# Mutating a minibinder against a bacterial nucleotidyltransferase

The target was a bacterial nucleotidyltransferase.

Target sequence: MLLLHDIFNSIQKIETYTRDMSFDIFIQDDKTTDAVIRNFEVIGEAANQLPELFCEQNPHIQWRRMADFRNVLVHKYFGVDLQLVWEITQYNLPELKQQIAALLS

Starting binder, the first reference: MLRRFYERAREVMRTMSADELREFREAFIEDFASLRDFLGLGPDHPEAVAILDAFQADVDRLIRERQ

Computed backbone of the complex, before any changes:
Amino acid sequence: MLLLHDIFNSIQKIETYTRDMSFDIFIQDDKTTDAVIRNFEVIGEAANQLPELFCEQNPHIQWRRMADFRNVLVHKYFGVDLQLVWEITQYNLPELKQQIAALLS
Amino acid sequence: MLRRFYERAREVMRTMSADELREFREAFIEDFASLRDFLGLGPDHPEAVAILDAFQADVDRLIRERQ
């Protein structure tokens, strides 16, 4: 399914872009933060387009949470929540990547 | 992470007009609920309730002062 490949590929891009970075370096690198946020948007849009039945058949994956990435990361009055972007990248994406990989295998 | 989100709101409100605060009030409530839910917390979570109550008191006071 192309949507699952889009999710997996965007997770890989985020990991590649942030590899060997500290939080302090990440928040000062506008090019990297823009690219990471863009890929979170790709993940969210792809998750939002998945058929409801498919998501129901795989309830262990937090599809709603992926669809909501943009809503929690980018705010009209606060801008981008770079600390939350970093925390999701470091602590949530590894498990999500494994879950998506299992569906593609 | 809820407290950090509220502290950012307080900083942003320092320079808002009353009209901006009215729009911001609704945006904050929506964004805060989204963050609370994203963190797996219910609407009755004690820290979330306390922060929302404090926010509503602050924003209503500022609107009165600046209109």

All structures and effects described here came from computer prediction, and none was confirmed by experiment.

## 1. Position 31

The first mutant had leucine in place of Asp31, a residue in the binder's second helix that lay against the target's His75 and hydrogen-bonded to it. It was predicted to bind more weakly than the reference, which was retained. The mutant could not be placed reliably on the target. Leucine is close to aspartate in size but its side chain cannot hydrogen-bond, so the loss of that polar link probably mattered.

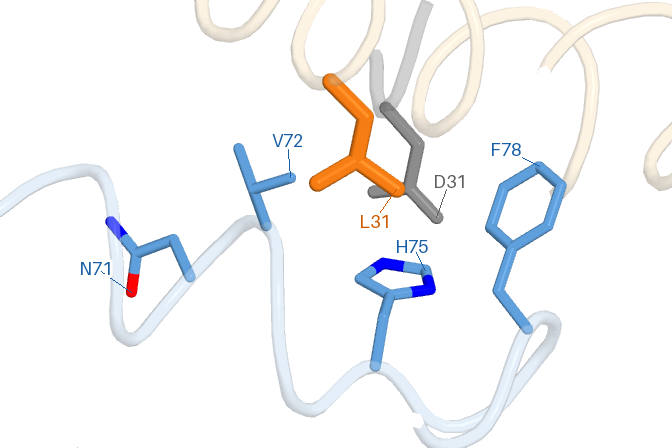
Leucine in place of Asp31 near target His75 and Phe78, with old side chains gray, new ones orange and target residues blue in all close-ups. These views use one predicted model apiece and draw its polar contacts as dashes; only those that persist from model to model count as bonds in the text.

## 2. Positions 4, 8 and 38

Alanine went in place of Arg4, asparagine in place of Arg8 and leucine in place of Phe38. Both arginines, in the first helix, had formed salt bridges with target Asp81. Arg4 also hydrogen-bonded to the target's Gln83, and Arg8 to its Phe78 backbone. Phe38, in the second helix, rested on target Arg65, Phe69, Val72 and Ile88.

Predicted affinity decreased, and the reference stood. No dependable complex emerged, and the cost could not be divided among the removed charges and the missing ring.

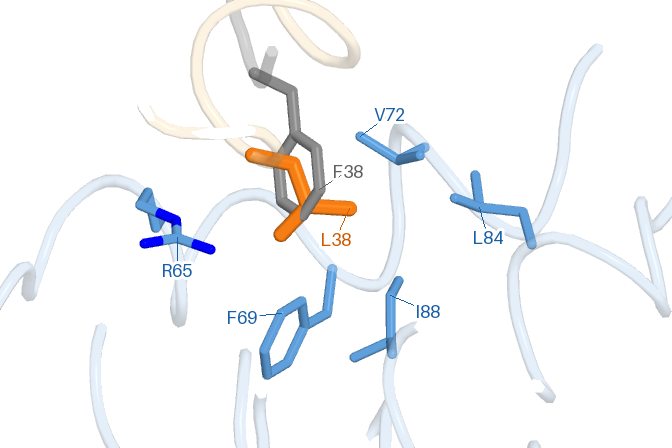
Leucine in place of Phe38, with target Arg65, Phe69, Val72 and Ile88.

## 3. Positions 8, 23 and 31

This mutant combined lysine in place of Arg8, lysine in place of Glu23 and valine in place of Asp31. Arg8 had engaged target Phe78 and Asp81, Glu23 had grazed target Tyr77, and Asp31 had bonded to target His75. The modelled interface deteriorated, so the mutations were dropped. The binder's position was uncertain, though valine, like leucine, could not have supplied Asp31's hydrogen bond.

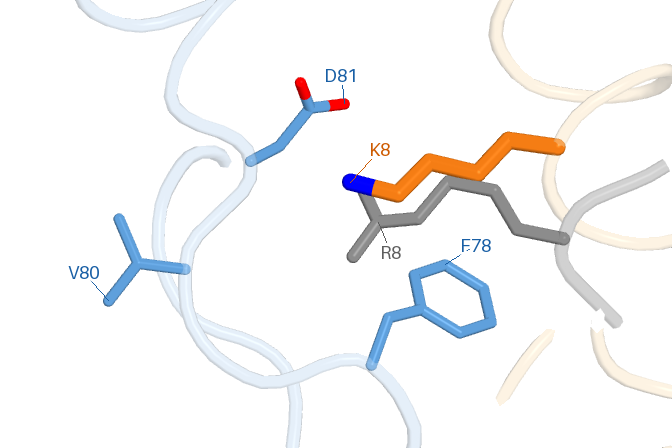
Lysine in place of Arg8, beside target Phe78 and Asp81.

## 4. Positions 4, 24 and 39

Next came histidine in place of Arg4, alanine in place of Phe24 and arginine in place of Leu39. Arg4 had contacted target Asp81 and Gln83, and Phe24 had leaned on target Tyr77 and Phe78, while Leu39 had no consistent partner. The mutant was predicted to bind much more tightly and became the reference.

His4 gave up the salt bridge but kept the hydrogen bond to Gln83, and Arg39 formed a new salt bridge with target Glu87. Ala24 still touched both target rings, while binder Glu23 settled against Tyr77 and binder Phe28 against Phe78. The smaller side chain may have let the helix sit closer, and the new charge pair may have anchored its far end, but neither mutation was tested alone.

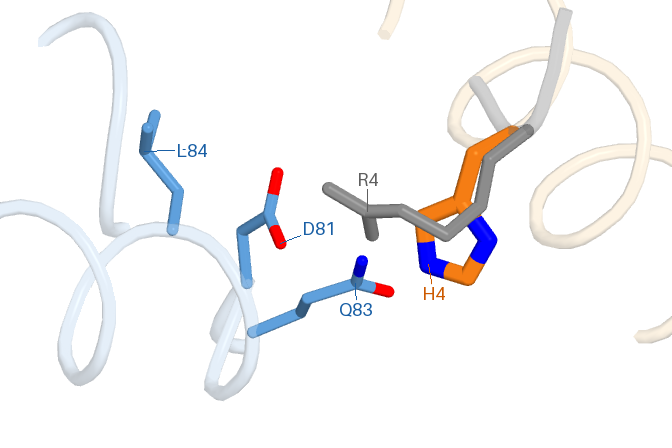
Histidine in place of Arg4, near target Asp81, Gln83 and Leu84.

## 5. Positions 34 and 35

Valine was put in place of Ser34 and tryptophan in place of Leu35. Both original residues had only brushed target Val72, with Ser34 also near the target's Asn71 and Leu35 near its Leu84. The pair was expected to reduce affinity sharply and was discarded. No trustworthy structure resulted. Crowding by tryptophan was one possibility, since a light contact does not guarantee spare room.

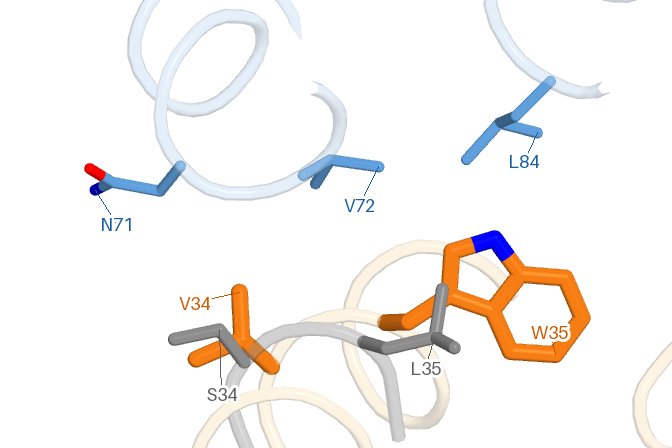
Valine in place of Ser34 and tryptophan in place of Leu35, with target Asn71, Val72 and Leu84.

## 6. Positions 27 and 38

Here phenylalanine stood in place of Ala27, which had touched target Tyr77, and glutamate in place of Phe38, which had covered the patch around target Phe69. Predicted affinity fell steeply, leaving the reference unchanged. The binding mode was unresolved. Either a ring in alanine's small space or a charge on a largely hydrophobic surface could have been responsible.

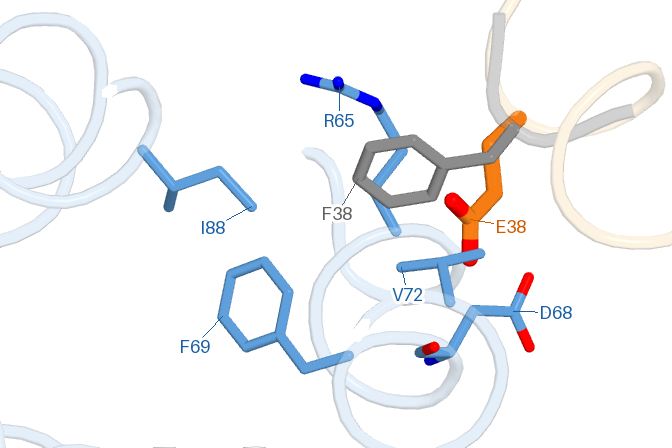
Glutamate in place of Phe38, overlaid on the reference pose near target Arg65, Phe69, Val72 and Ile88.

## 7. Positions 8, 34 and 38

This mutant carried tyrosine in place of Arg8, phenylalanine in place of Ser34 and tyrosine in place of Phe38. The original residues had, respectively, bonded to the target's Phe78 backbone, skirted its Asn71 and Val72, and covered its Phe69 patch. The modelled interface deteriorated severely, and the mutant was set aside. With no reliable placement to inspect, added bulk was only a plausible explanation.

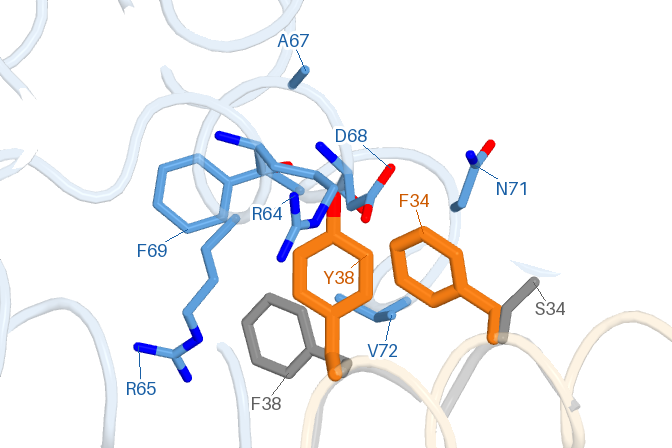
Phenylalanine in place of Ser34 and tyrosine in place of Phe38, overlaid on the reference pose near target Arg65, Phe69, Asn71 and Val72.

## 8. Positions 8, 24 and 27

Lysine in place of Arg8 accompanied glutamate in place of both Ala24 and Ala27. Arg8 had bonded to the backbone of target Phe78, and both alanines had adjoined target Tyr77, with Ala24 also meeting Phe78. Much weaker binding was predicted, and the reference was kept.

The binder shifted. Its Glu24 hydrogen-bonded to target His75, but Lys8 only skimmed Phe78 and Glu27 only skimmed target Lys76. Binder Phe5 lost His75 and binder Ala9 lost Phe78. New contacts, including one from binder His4 to target Asp81, apparently could not make up for the disturbed fit around the aromatic loop.

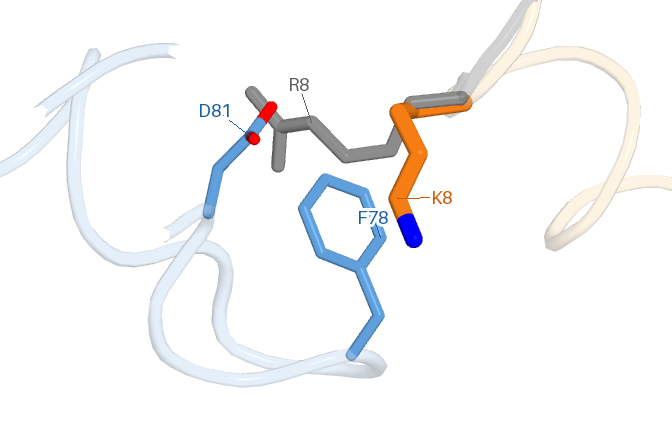
Lysine in place of Arg8 near target Phe78 and Asp81, with the old binder overlaid on the new pose.

## 9. Positions 4, 8 and 27

The mutations were glutamine in place of His4, lysine in place of Arg8 and glycine in place of Ala27, whose target partners had been Gln83, Phe78 and Tyr77, respectively. Predicted affinity decreased greatly, so none was kept. The complex was too uncertain to show why. Lysine lacks arginine's broad hydrogen-bonding group and glycine tends to loosen helices, so even these modest changes could have been costly.

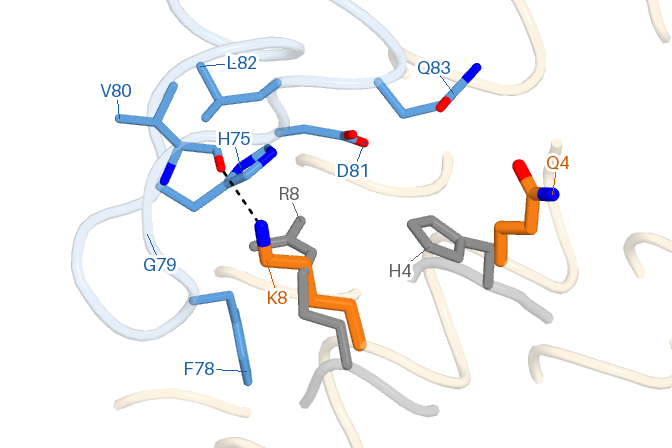
Glutamine in place of His4 and lysine in place of Arg8, with target Phe78, Asp81 and Gln83.

## 10. Position 27

The sole mutation was tryptophan in place of Ala27, which had sat against target Tyr77. It was expected to reduce affinity substantially and was not adopted. No convincing binding mode was found. Together with the earlier mutants, this suggested that alanine's methyl group suited a tight space while keeping the helix stable.

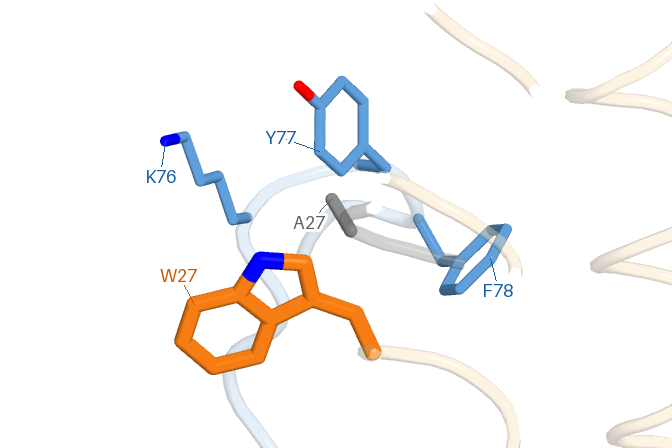
Tryptophan in place of Ala27, beside target Lys76, Tyr77 and Phe78.

## 11. Positions 9 and 31

Arginine was introduced in place of Ala9, a first-helix neighbour of target Phe78, and histidine in place of Asp31, the partner of target His75. The mutant was predicted to bind far more weakly, and the reference remained. Its placement was unreliable. Arginine may have crowded Phe78, while histidine, though able to hydrogen-bond, lacked aspartate's negative charge and compact shape.

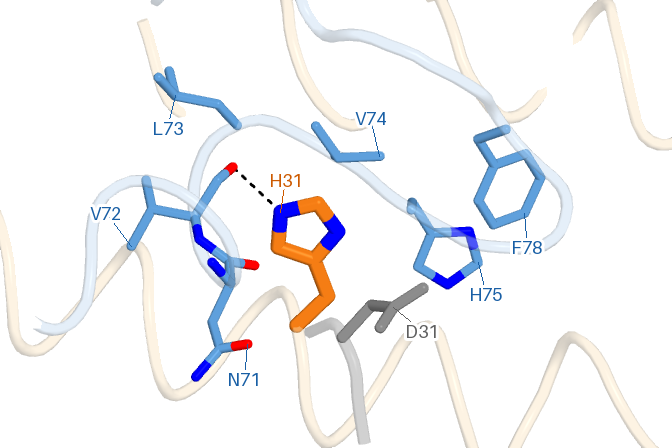
Histidine in place of Asp31, near target Val72, His75 and Phe78.

## 12. Positions 5 and 38

This mutant had tyrosine in place of Phe5, which had nestled against target His75 and Phe78, and isoleucine in place of Phe38, from the target's Phe69 patch. The modelled interface deteriorated, and neither mutation was retained.

Tyr5 made only glancing contact with target Phe78 and Asp81. Ile38 kept the target's Arg65 and Phe69 and gained a backbone hydrogen bond to its Asn92, but lost Val72 and Ile88. The salt bridge from binder Arg39 also disappeared. These losses seemingly outweighed gains elsewhere, such as binder Ser34 meeting target Asp68.

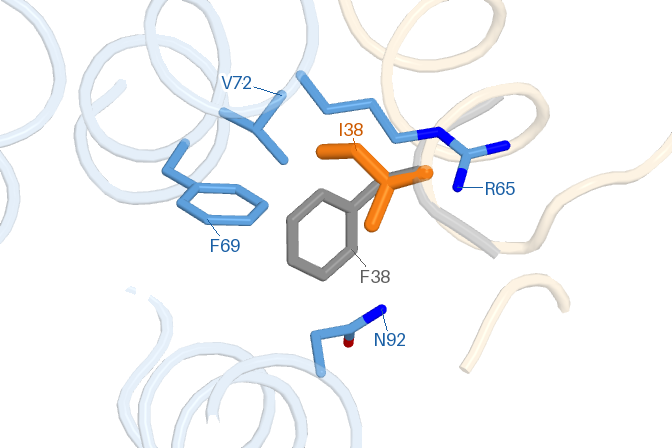
Isoleucine in place of Phe38 near target Arg65, Phe69, Val72 and Asn92, with the old binder overlaid on the new pose.

## 13. Positions 4, 27 and 38

Tyrosine in place of His4 was combined with glycine in place of Ala27 and leucine in place of Phe38. The original side chains had met the target at Gln83, Tyr77 and the Phe69 patch, respectively. A large decrease in predicted affinity left the reference as it was. No credible complex formed in the model. Glycine and leucine may both have left gaps, although no mutation could be singled out.

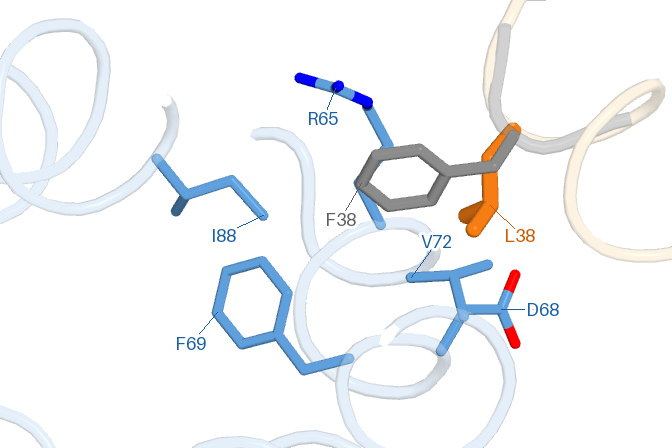
Leucine in place of Phe38, overlaid on the reference pose near target Arg65, Phe69, Val72 and Ile88.

## 14. Position 9

Lysine alone was tried in place of Ala9, next to target Phe78. Predicted affinity dropped sharply, and the mutation was rejected. The binder again lacked a well-defined position. As with arginine, a long, charged side chain probably did not fit where a methyl group had met the ring.

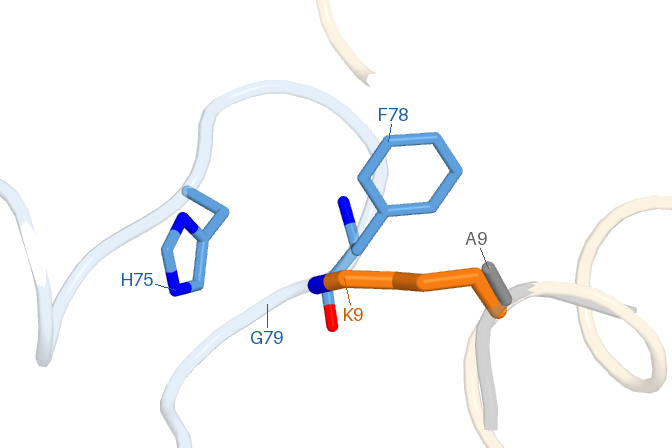
Lysine in place of Ala9, overlaid on the reference pose near target His75, Phe78 and Gly79.

## 15. Position 34

Asparagine went in place of Ser34, which had lightly touched target Asn71 and Val72. The mutation was expected to enhance affinity and entered the reference. Asn34 touched the same residues just as lightly, so the contacts did not explain the gain. A modest polar side chain may suit this spot, though valine and phenylalanine had been tried only alongside other mutations.

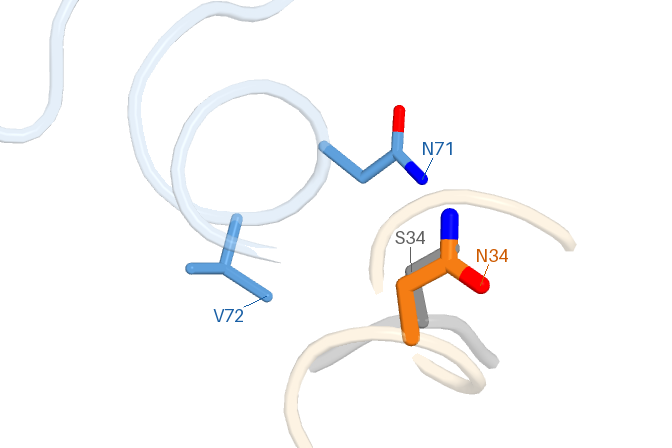
Asparagine in place of Ser34, beside target Asn71 and Val72.

## 16. Positions 28, 31 and 38

The second helix received valine in place of Phe28, glutamate in place of Asp31 and lysine in place of Phe38. Their target partners had been Phe78, His75 and the Phe69 patch, respectively. The modelled interface deteriorated greatly, so the reference held. No firm structure was obtained. Losing the aromatic rings could have sufficed, and glutamate, despite keeping the charge, may have been too long for the His75 bond.

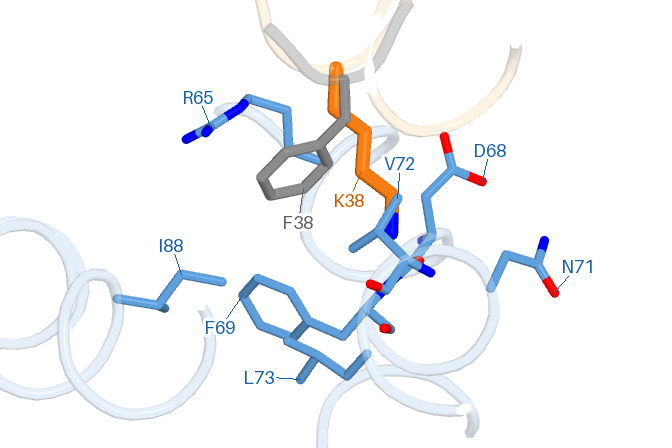
Lysine in place of Phe38, overlaid on the reference pose near target Arg65, Phe69, Val72 and Ile88.

## 17. Positions 3 and 56

Glutamate was set in place of Arg3, in the first helix, and histidine in place of Gln56, in the third. Neither original residue had lasting contact with the target. This mutant was predicted to bind more tightly and became the reference. The new residues also stayed off the interface, but binder His4 switched its hydrogen bond from target Gln83 to Asp81. The effect was presumably indirect and could not be assigned to either mutation.

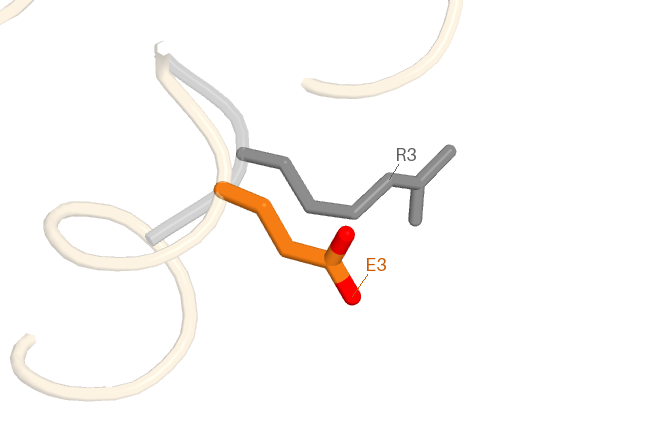
Glutamate in place of Arg3, with no target residue near enough to be drawn.

## 18. Positions 5, 23 and 31

This mutant had leucine in place of Phe5, tryptophan in place of Glu23 and histidine in place of Asp31. Phe5 had lain against target His75 and Phe78, Glu23 now hydrogen-bonded to target Tyr77, and Asp31 bonded to His75. Predicted affinity decreased drastically, and the mutations were abandoned. The binding mode was undetermined, perhaps because so many contacts with the same target loop had changed together.

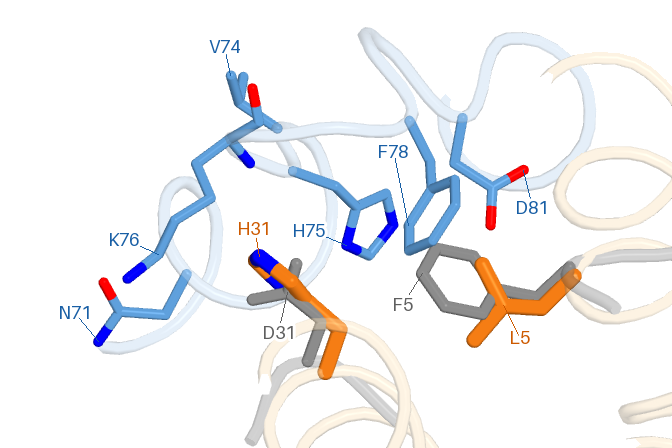
Leucine in place of Phe5 and histidine in place of Asp31, with target His75 and Phe78.

## The final design and what the target favors

Mutant 17 was the best design, with a confidently modelled interface and much higher predicted affinity than the start. It carried Glu3, His4, Ala24, Asn34, Arg39 and His56.

Final sequence: MLEHFYERAREVMRTMSADELREAREAFIEDFANLRDFRGLGPDHPEAVAILDAFHADVDRLIRERQ

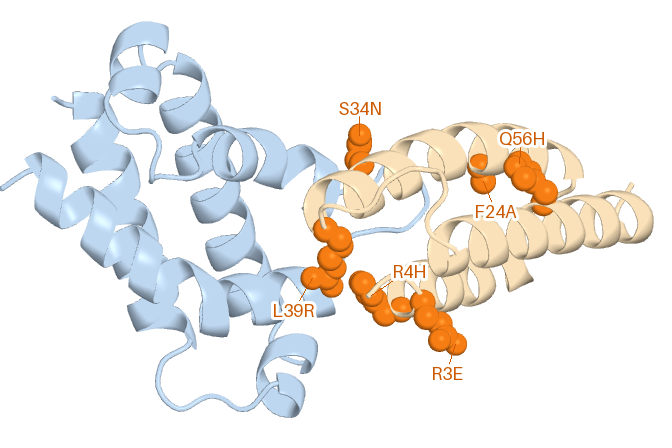
The final complex, with the target pale blue, the binder pale orange and side chains that differ from the start as orange spheres.

The predictions favored a close fit around the target's His75, Tyr77 and Phe78 loop. On the binder, that meant small alanines at 9, 24 and 27, with hydrophobic support from Phe5, Val12, Met16 and Phe28. Hydrogen bonds ran from binder Asp31 to His75, Glu23 to Tyr77 and Arg8 to the Phe78 backbone.

Beyond the loop, the favored design used Phe38 to cover the target's Arg65, Phe69, Val72, Leu84 and Ile88. Its Arg39 paired with target Glu87, its His4 bonded to target Asp81, and asparagine was preferred to serine at 34.

Single mutations argued most directly against lysine at binder position 9, tryptophan at 27 and leucine at 31. Every mutant that replaced Phe5, Arg8 or Phe38 also had lower predicted affinity, but always with other changes present, so the case for keeping those residues was less direct.